The binder covers a largely hydrophobic surface, formed by helices and loops, on a threonine transporter from Pseudomonadota (the sequence may represent just one domain). All structures and binding effects here, however plausible, are computed predictions and not measurements.

The target: MIFTNTALFNGTIETGLRSLMILEAFYPKNLDLDSISLLDYFVVHTADLCGPESLHPTVSARVGEYRVRRKLIQEGLQMLIRISLVSVIEATDGIRFVSADDAPAFVKLLATDYNRNLSDRAIWLAQRAQRQGDSFFAEMRAYIDRWTLEFQADEGYASA

The starting binder, with two helices, is our first lead: MSKEELEELLKFLEKRFEEWKEIIAMLKELLKELKDMIKRYEESKDDGGGGSLSPEEIKRMRAALKFAQKFVKEILEDIEEDIEEVKRALEEQ

This is the structural model for those sequences.
């Protein structure tokens, strides 16, 4: 697999906390797993969308970690639901997630400089999503698809 | 990854590790304060000046802080593993 470096930065607990902070920033809008997965990548790489300086080093962005992260996000959300920090909404078009009433107080207990900067970036993403709607999510999807192809091309010399 | 990229990752991970260590130290102090508040409440006939919180609020706060402490300990373990992985990769340079 090409994910040896992707185990870095992607513990289930840390991934869950990022998801919670994203849901907090988007509240009261609920989000599905695909939307949370896109936002999880960009919340630490906001410079890729011409936003604030990225929280994670650029090298961590370019390793093909996106699909492994989706499973970790799902596991993190399940943990947060069990402890009532996230609520599930069963819509006709699928499962959606929203932060629960106790989530702001929990996040305040974990106020590192990193987490404060992460919250600011999640808010920045939420503001863009509010202004642009579904076209913003399509933009993020297209960006991920593009560098996924470029990553595979860069790795392709050994297999050719 | 290049040596320079690995060194950048290491600095980033070590900074995150130190920030989380500060949080776990703060959570430990808050738990100590709550334990003292519970003790004073249980020893008092009247709580005329000792605390502003009900026993039920104190109980919920203690549970939340205990959960947060476990949560941060697991994060520290994950970051520590990442640091060791990057250090091993640097030694192979």
């Amino acid at each position: 697999m090409i994910f040896t470096n992707t185990a870095l930065f992607n513990g289930t607990i840390e991934t869950g906390l990022r998801s919670l902070m994203i849901l907090e920033a988007f509240y009261p809008k609920n989000l599905d797993l695909d939307s949370i997965s896109l936002l999880d990548y960009f919340v630490v790489h906001t410079a890729d969308l011409c936003g604030p300086e990225s929280l994670h080093p650029t090298v961590s962005a370019r390793v093909g970690e996106y699909r492994v992260r989706r499973k970790l996000i799902q596991e993190g959300l399940q943990m947060l639901i069990r402890i009532s920090l996230v609520s599930v909404i069963e819509a006709t078009d699928g499962i959606r997630f929203v932060s629960a009433d106790d989530a702001p107080a929990f996040v305040k207990l974990l106020a590192t400089d990193y987490n404060r900067n992460l919250s600011d970036r999640a808010i920045w993403l939420a503001q863009r999503a509010q202004r642009q709607g579904d076209s913003f999510f399509a933009e993020m999807r297209a960006y991920i698809d593009r560098w996924t192809l470029e990553f595979q091309a860069d790795e392709g010399y050994a297999s050719a | 990854m290049s040596k320079e990229e690995l060194e950048e990752l290491l600095k980033f991970l070590e900074k995150r590790f130190e920030e989380w260590k500060e949080i776990i130290a703060m959570l430990k102090e808050l738990l100590k304060e709550l334990k003292d508040m519970i003790k004073r409440y249980e020893e008092s006939k009247d709580d005329g000046g000792g605390g502003s919180l009900s026993p039920e609020e104190i109980k919920r706060m203690r549970a939340a802080l205990k959960f947060a402490q476990k949560f941060v300990k697991e994060i520290l373990e994950d970051i520590e593993e990442d640091i060791e992985e990057v250090k091993r990769a640097l030694e192979e340079q």

In the binder's first helix, Phe12 nestles among the target's Phe9, Leu55, His56, Pro57 and Tyr114. Glu19 touches the target's Thr112, hydrogen-bonds to the Tyr114 backbone and lies near the like-charged Asp113. Consider Phe12 to Gly with Glu19 to Asp. Does this raise, lower or preserve predicted binding? It lowers it sharply, leaving no reliable bound structure. Losing the ring probably empties a hydrophobic pocket, though the two changes are not separated here.

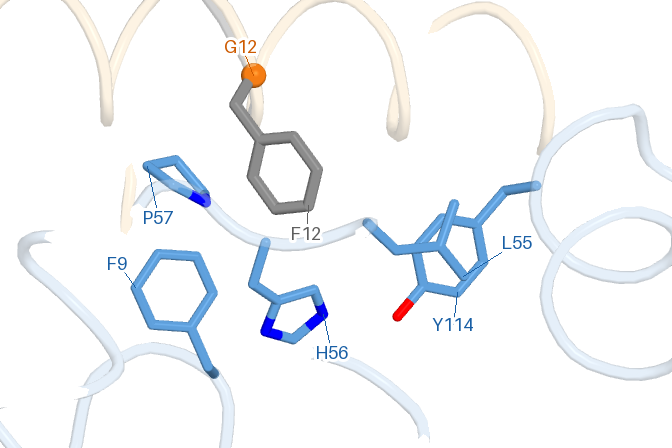
Phe12 to Gly, overlaid on the lead's pose by the target's Phe9, Leu55, His56, Pro57 and Tyr114, with the old side chain gray, the new residue orange and the target blue. These views use one predicted model apiece and draw its polar contacts as dashes; the text goes by what most predictions agree on, which may be fewer bonds.

Further along that helix, Arg16 forms a salt bridge with the target's Glu14 and leans on Tyr114, while near its start Glu5 touches the target's Val59. Do Glu5 to Asp, Arg16 to Lys and Glu19 to Pro weaken or strengthen the modelled grip? They weaken it greatly, and no convincing complex emerges. Proline may disrupt the helix, and lysine may replace arginine poorly.

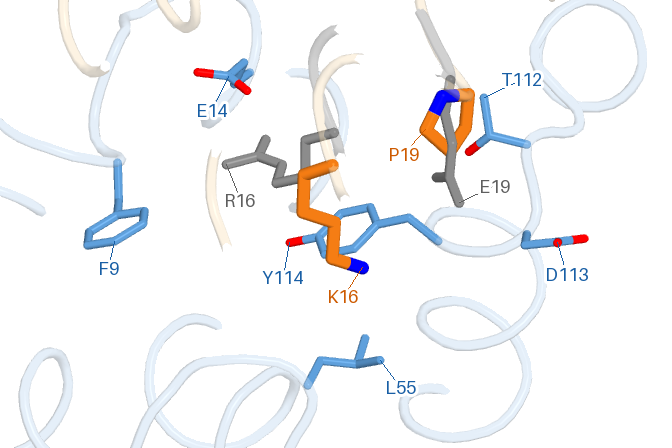
Arg16 to Lys and Glu19 to Pro, overlaid on the lead's pose by the target's Glu14, Thr112, Asp113 and Tyr114.

Leu30, in the first helix, grazes the target's Leu109, and Val72, in the second, grazes its Leu110. True or false: Leu30 to Phe with Val72 to Ile would cost predicted binding. True, it clearly falls, and the binder's placement becomes uncertain. Such faint contacts explain little, though the added bulk might disturb how the helices fit together.

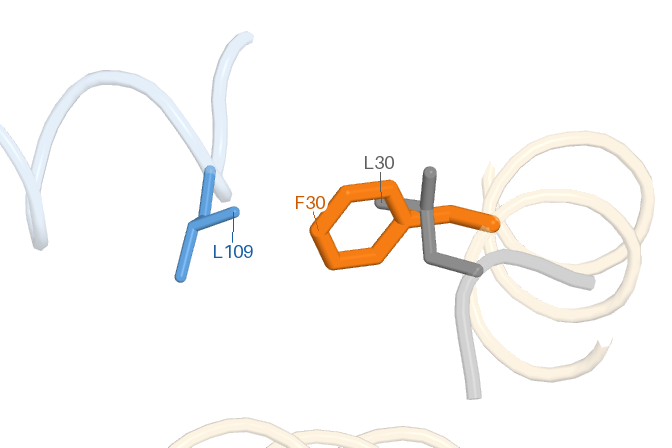
Leu30 to Phe, overlaid on the lead's pose by the target's Leu109.

The binder's Glu5 touches the target's Val59, Leu13 rests on its Phe9, and Ala68, in the second helix, brushes its Phe106, Leu109 and Leu110. What do Glu5 to Gln, Leu13 to Met and Ala68 to Gly do to computed binding? They lower it steeply, with no dependable pose. Glycine could loosen the helix and methionine could fit less snugly, but neither is tested alone.

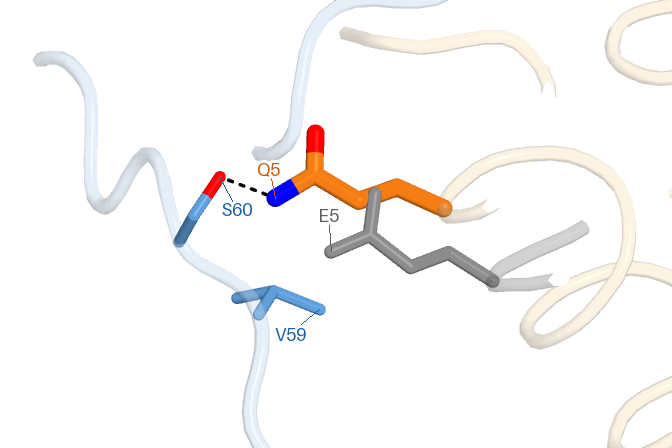
Glu5 to Gln, with the target's Val59 and Ser60.

In the second helix, Ile75 lies against the target's Ile13, and Ile79 just reaches its Glu14. Is the expected grip weaker or stronger with Ile75 to Arg and Ile79 to Lys, plus Leu13 to Phe against the target's Phe9? Much weaker, and no bound arrangement can be trusted. Putting charges on a hydrophobic face is a likely cause, and the new ring may add crowding.

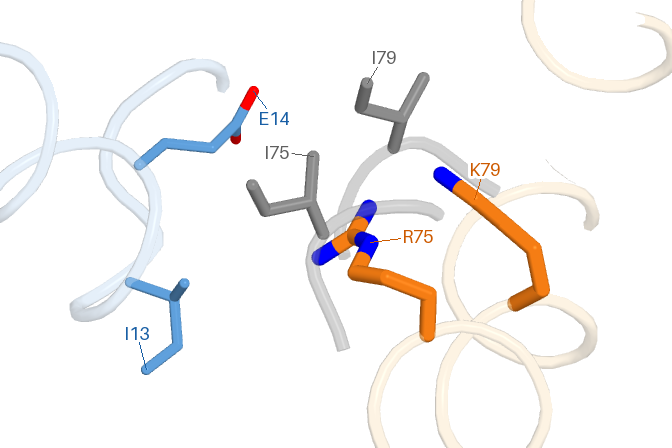
Ile75 to Arg and Ile79 to Lys, overlaid on the lead's pose by the target's Ile13 and Glu14.

Ile23, in the first helix, touches the target's Leu110 and Thr112. In the second, Ala63 has no lasting contact, while Phe71 sits among the target's Ile13, Leu17, Met79, Phe106 and Leu110. True or false: Ile23 to Gln, Ala63 to Arg and Phe71 to Met would cost predicted binding. False, it rises greatly, and this mutant becomes the current lead.

Gln23 keeps the old contacts and adds hydrogen bonds to the backbone of the target's Leu109 and Ala111. Met71 fits against the target's Ile13, Leu17 and Phe106, and Arg63 stays clear of the interface. An amide that satisfies exposed backbone and a flexible chain in the pocket may both help, but the credit cannot be divided.

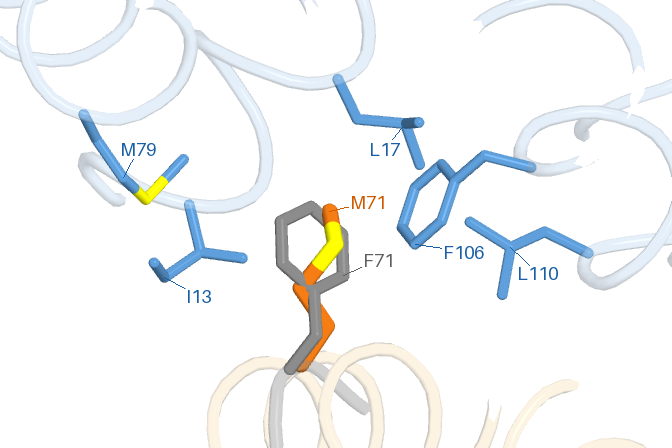
Phe71 to Met, with the target's Ile13, Leu17, Met79, Phe106 and Leu110.

A turn before Met71 and its pocket, the binder's Phe67 covers the target's Ile83 and Phe106; Glu19 remains near its Asp113. Consider Glu19 to Pro, Phe67 to Ser and Met71 to Pro. Is modelled binding raised, lowered or preserved? Lowered drastically, with no credible complex. A proline in each helix probably distorts the scaffold, while serine gives up hydrophobic cover.

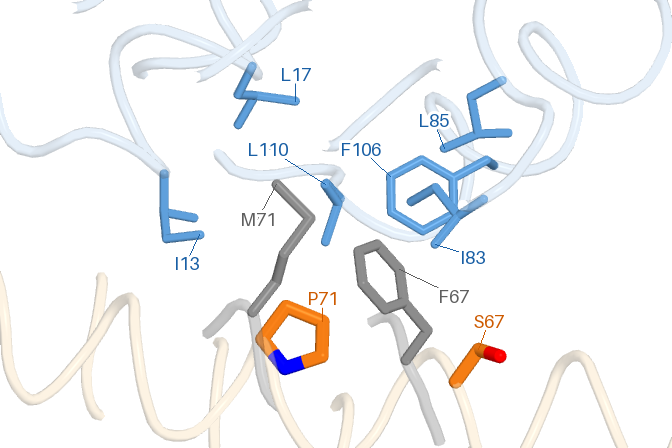
Met71 to Pro and Phe67 to Ser, overlaid on the lead's pose by the target's Ile13, Leu17, Ile83 and Phe106.

Late in the second helix, Glu85 touches the target's Phe3 and Val86 skims its Leu8. Do Glu85 to Tyr and Val86 to Ile weaken or strengthen the predicted grip? They plainly strengthen it, and both carry forward into the current lead. Neither new residue holds a steady contact with the target in this mutant, so the contacts leave the gain unexplained.

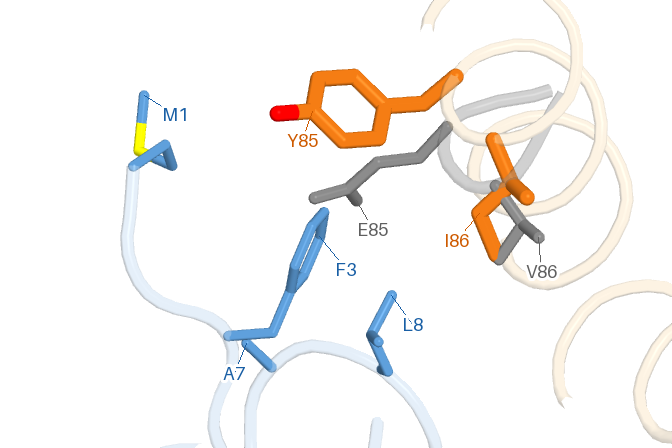
Glu85 to Tyr and Val86 to Ile, with the target's Met1, Phe3, Ala7 and Leu8.

Leu9, in the first helix, rests on the target's Phe9, and Ala64, in the second, lightly touches its Phe106 and Leu109. True or false: Leu9 to Gln with Ala64 to Pro would cost computed binding. False, it is about the same, and the lead stays. Gln9 still meets the target's Phe9 and also reaches Pro57, while Pro64 keeps the light contacts. Proline may be tolerated because it falls early in the helix.

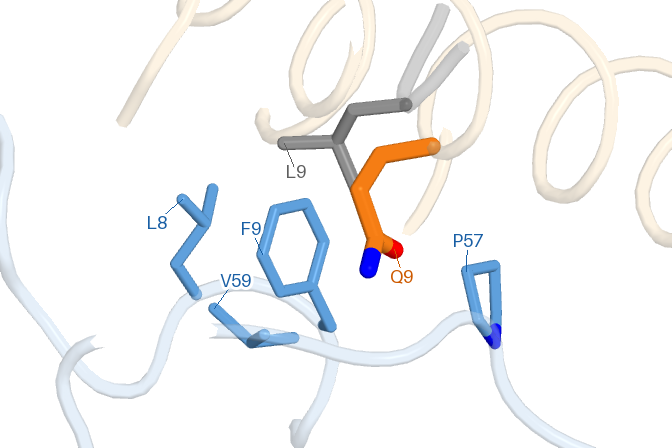
Leu9 to Gln, with the target's Leu8, Phe9, Pro57 and Val59.

The binder's Ala68 now sits against the target's Phe106, and Tyr85 has no firm contact. How do Ala68 to Arg and Tyr85 to Val affect expected binding? They roughly preserve it, so neither is adopted. Arg68 stretches across the target's Phe106, Leu109 and Leu110, and Val85 touches its Phe3 and Leu8. The binder's Leu65 lets go of the target's Leu109, so gains and losses may cancel.

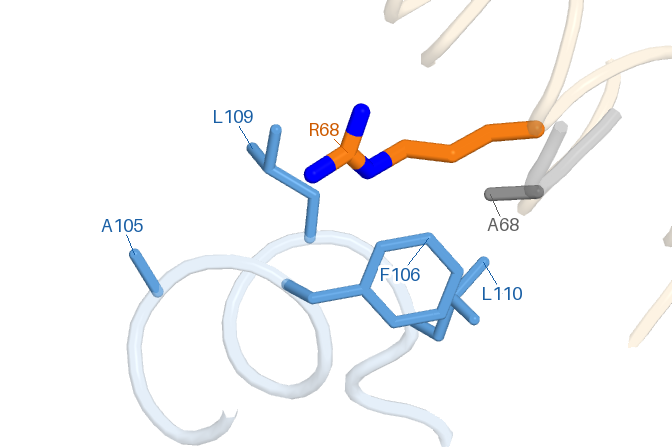
Ala68 to Arg, with the target's Ala105, Phe106, Leu109 and Leu110.

Lys15, in the first helix, makes no consistent contact with the target. Does Lys15 to Tyr weaken or strengthen the modelled grip? It clearly strengthens it, and this mutant takes over as the current lead. Tyr15 lies against the target's Tyr114. The binder's Glu19 also gains a hydrogen bond to the target's Thr112, and Trp20 gains one to its Glu14 along with contact with Leu17. The ring-to-ring contact plausibly steadies this stretch of the interface.

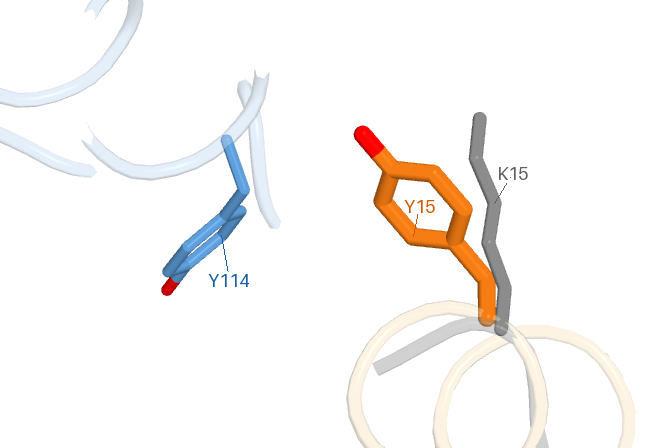
Lys15 to Tyr, with the target's Tyr114.

Ala89, near the end of the second helix, has no regular partner on the target. True or false: Ala89 to Phe would cost predicted binding. False, it is essentially retained, and the lead is unchanged. Phe89 reaches the target's Met1 and Phe3, while the binder's Leu9 loses the target's Val59. This end of the target chain may be too mobile to reward extra contact.

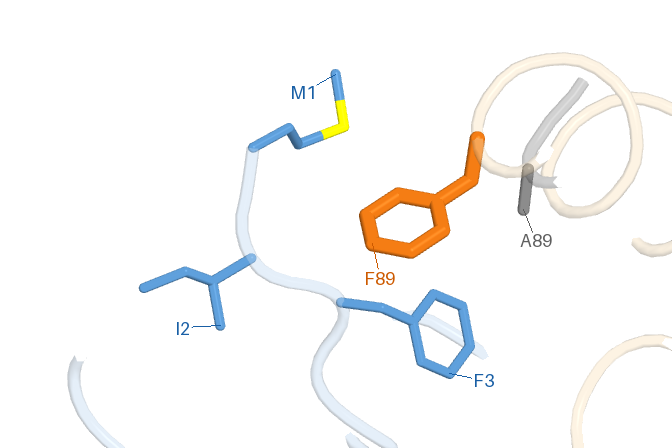
Ala89 to Phe, with the target's Met1, Ile2 and Phe3.

In the current lead, Ile75 presses against the target's Ile13 and Glu14. Consider Ile75 to Ser. Does it raise, lower or preserve computed binding? It lowers it severely. Ser75 hardly reaches either partner, and the binder's Trp20 loses its packing against the target's Glu14 and Asn115. This single change suggests that the position needs hydrophobic bulk, consistent with the earlier loss in the mutant carrying Arg75.

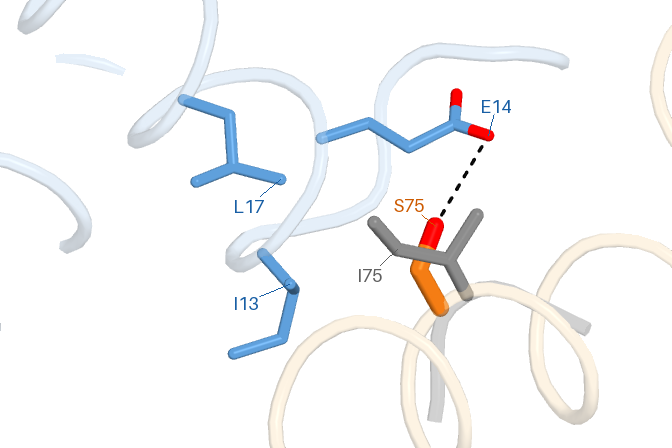
Ile75 to Ser, with the target's Ile13, Glu14 and Leu17.

The binder's Glu19 now hydrogen-bonds to the target's Thr112 and to the backbone of Asp113 and Tyr114, despite the nearby negative charge. Does Glu19 to Asp weaken or strengthen the predicted grip? Neither; it is essentially unchanged, and the lead keeps glutamate. Asp19 makes the same bonds, so either acid seems to serve. That points to Gly12 as the trouble in the first mutant, although the background differed.

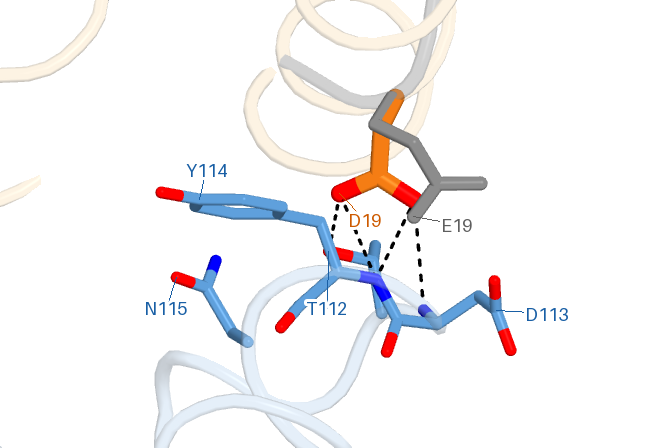
Glu19 to Asp, with the target's Thr112, Asp113, Tyr114 and Asn115.

In the first helix, Met26 lies on the target's Ala111 and Thr112, while Phe17, like Ala89, has no stable target contact. True or false: Phe17 to Leu, Met26 to Ile and Ala89 to Phe would cost modelled binding. False, it holds about level, and the lead stands. Leu17 stays out of contact, Ile26 only brushes the target's Thr112, and Phe89 covers its Met1, Ile2 and Phe3. These peripheral contacts seem to matter little, or to offset each other.

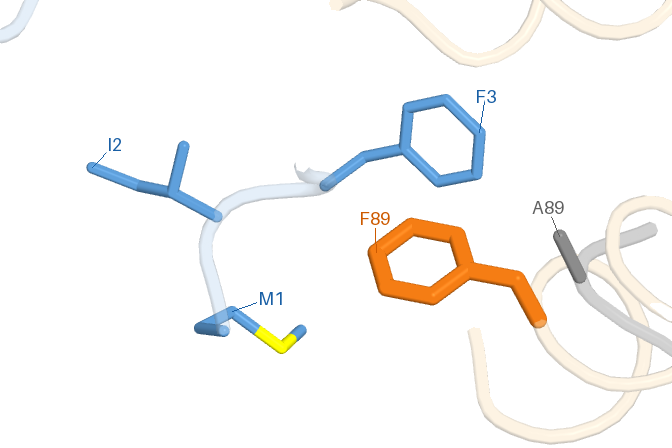
Ala89 to Phe, with the target's Met1, Ile2 and Phe3.

In the second helix, Arg60 forms a salt bridge with the target's Asp102, Ile86 grazes its Leu8, and Ala89 remains unpaired. Do Arg60 to Ala, Ile86 to Ala and Ala89 to Phe raise, lower or preserve expected binding? They roughly preserve it, and the lead is kept. Neither new alanine holds a contact, and Phe89 again meets the start of the target chain. The salt bridge appears dispensable here, perhaps because it is exposed to water.

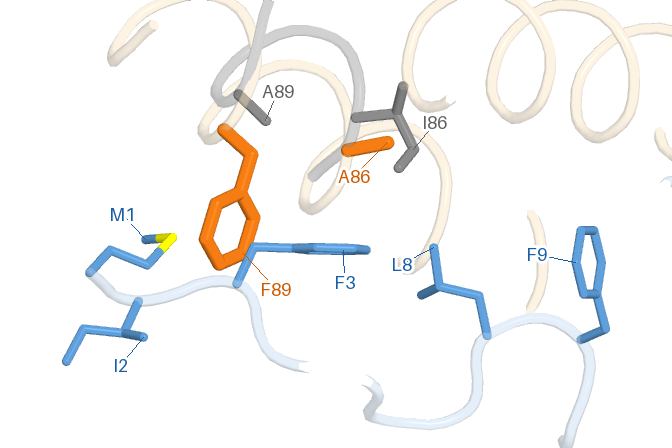
Ala89 to Phe and Ile86 to Ala, with the target's Met1, Ile2, Phe3, Leu8 and Phe9.

The best design overall carries Lys15 to Tyr, Ile23 to Gln, Ala63 to Arg, Phe71 to Met, Glu85 to Tyr and Val86 to Ile. It is predicted to bind far better than the start, through a confidently modelled interface.

Its sequence: MSKEELEELLKFLEYRFEEWKEQIAMLKELLKELKDMIKRYEESKDDGGGGSLSPEEIKRMRRALKFAQKMVKEILEDIEEDIEYIKRALEEQ

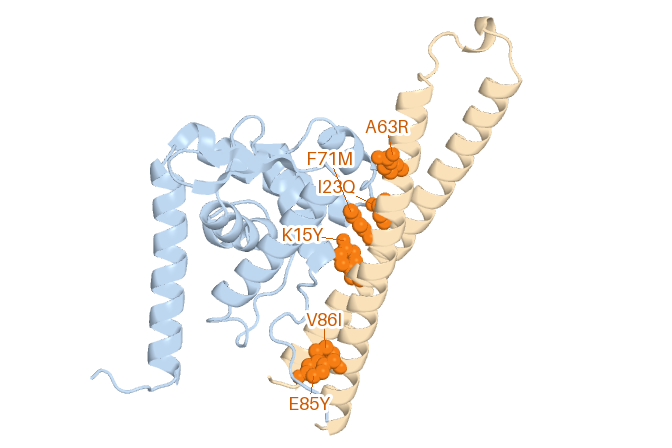
The final complex, with the target pale blue, the binder pale orange and side chains that differ from the start as orange spheres.

For this target, the predictions favor a hydrophobic center flanked by hydrogen bonds. The clearest evidence supports a bulky nonpolar residue at binder position 75, against the target's Ile13, and a tyrosine at 15, against its Tyr114. Mutants with several changes also support keeping Phe12 by the target's Leu55 to Pro57, Leu13 on its Phe9, Phe67 on its Ile83, and Met71 among its Ile13, Leu17, Met79 and Phe106.

On the polar side, the favored design places Gln23 and an acid at 19 along the target's Leu109 to Tyr114, with Arg16 and Trp20 engaging its Glu14. Binder positions 9, 60, 85 and 89 look forgiving, and extra contact with the start of the target chain brings no predicted gain in itself. The predictions argue against small or charged residues at the hydrophobic anchors, and against glycine or proline within the helical stretches that carry them.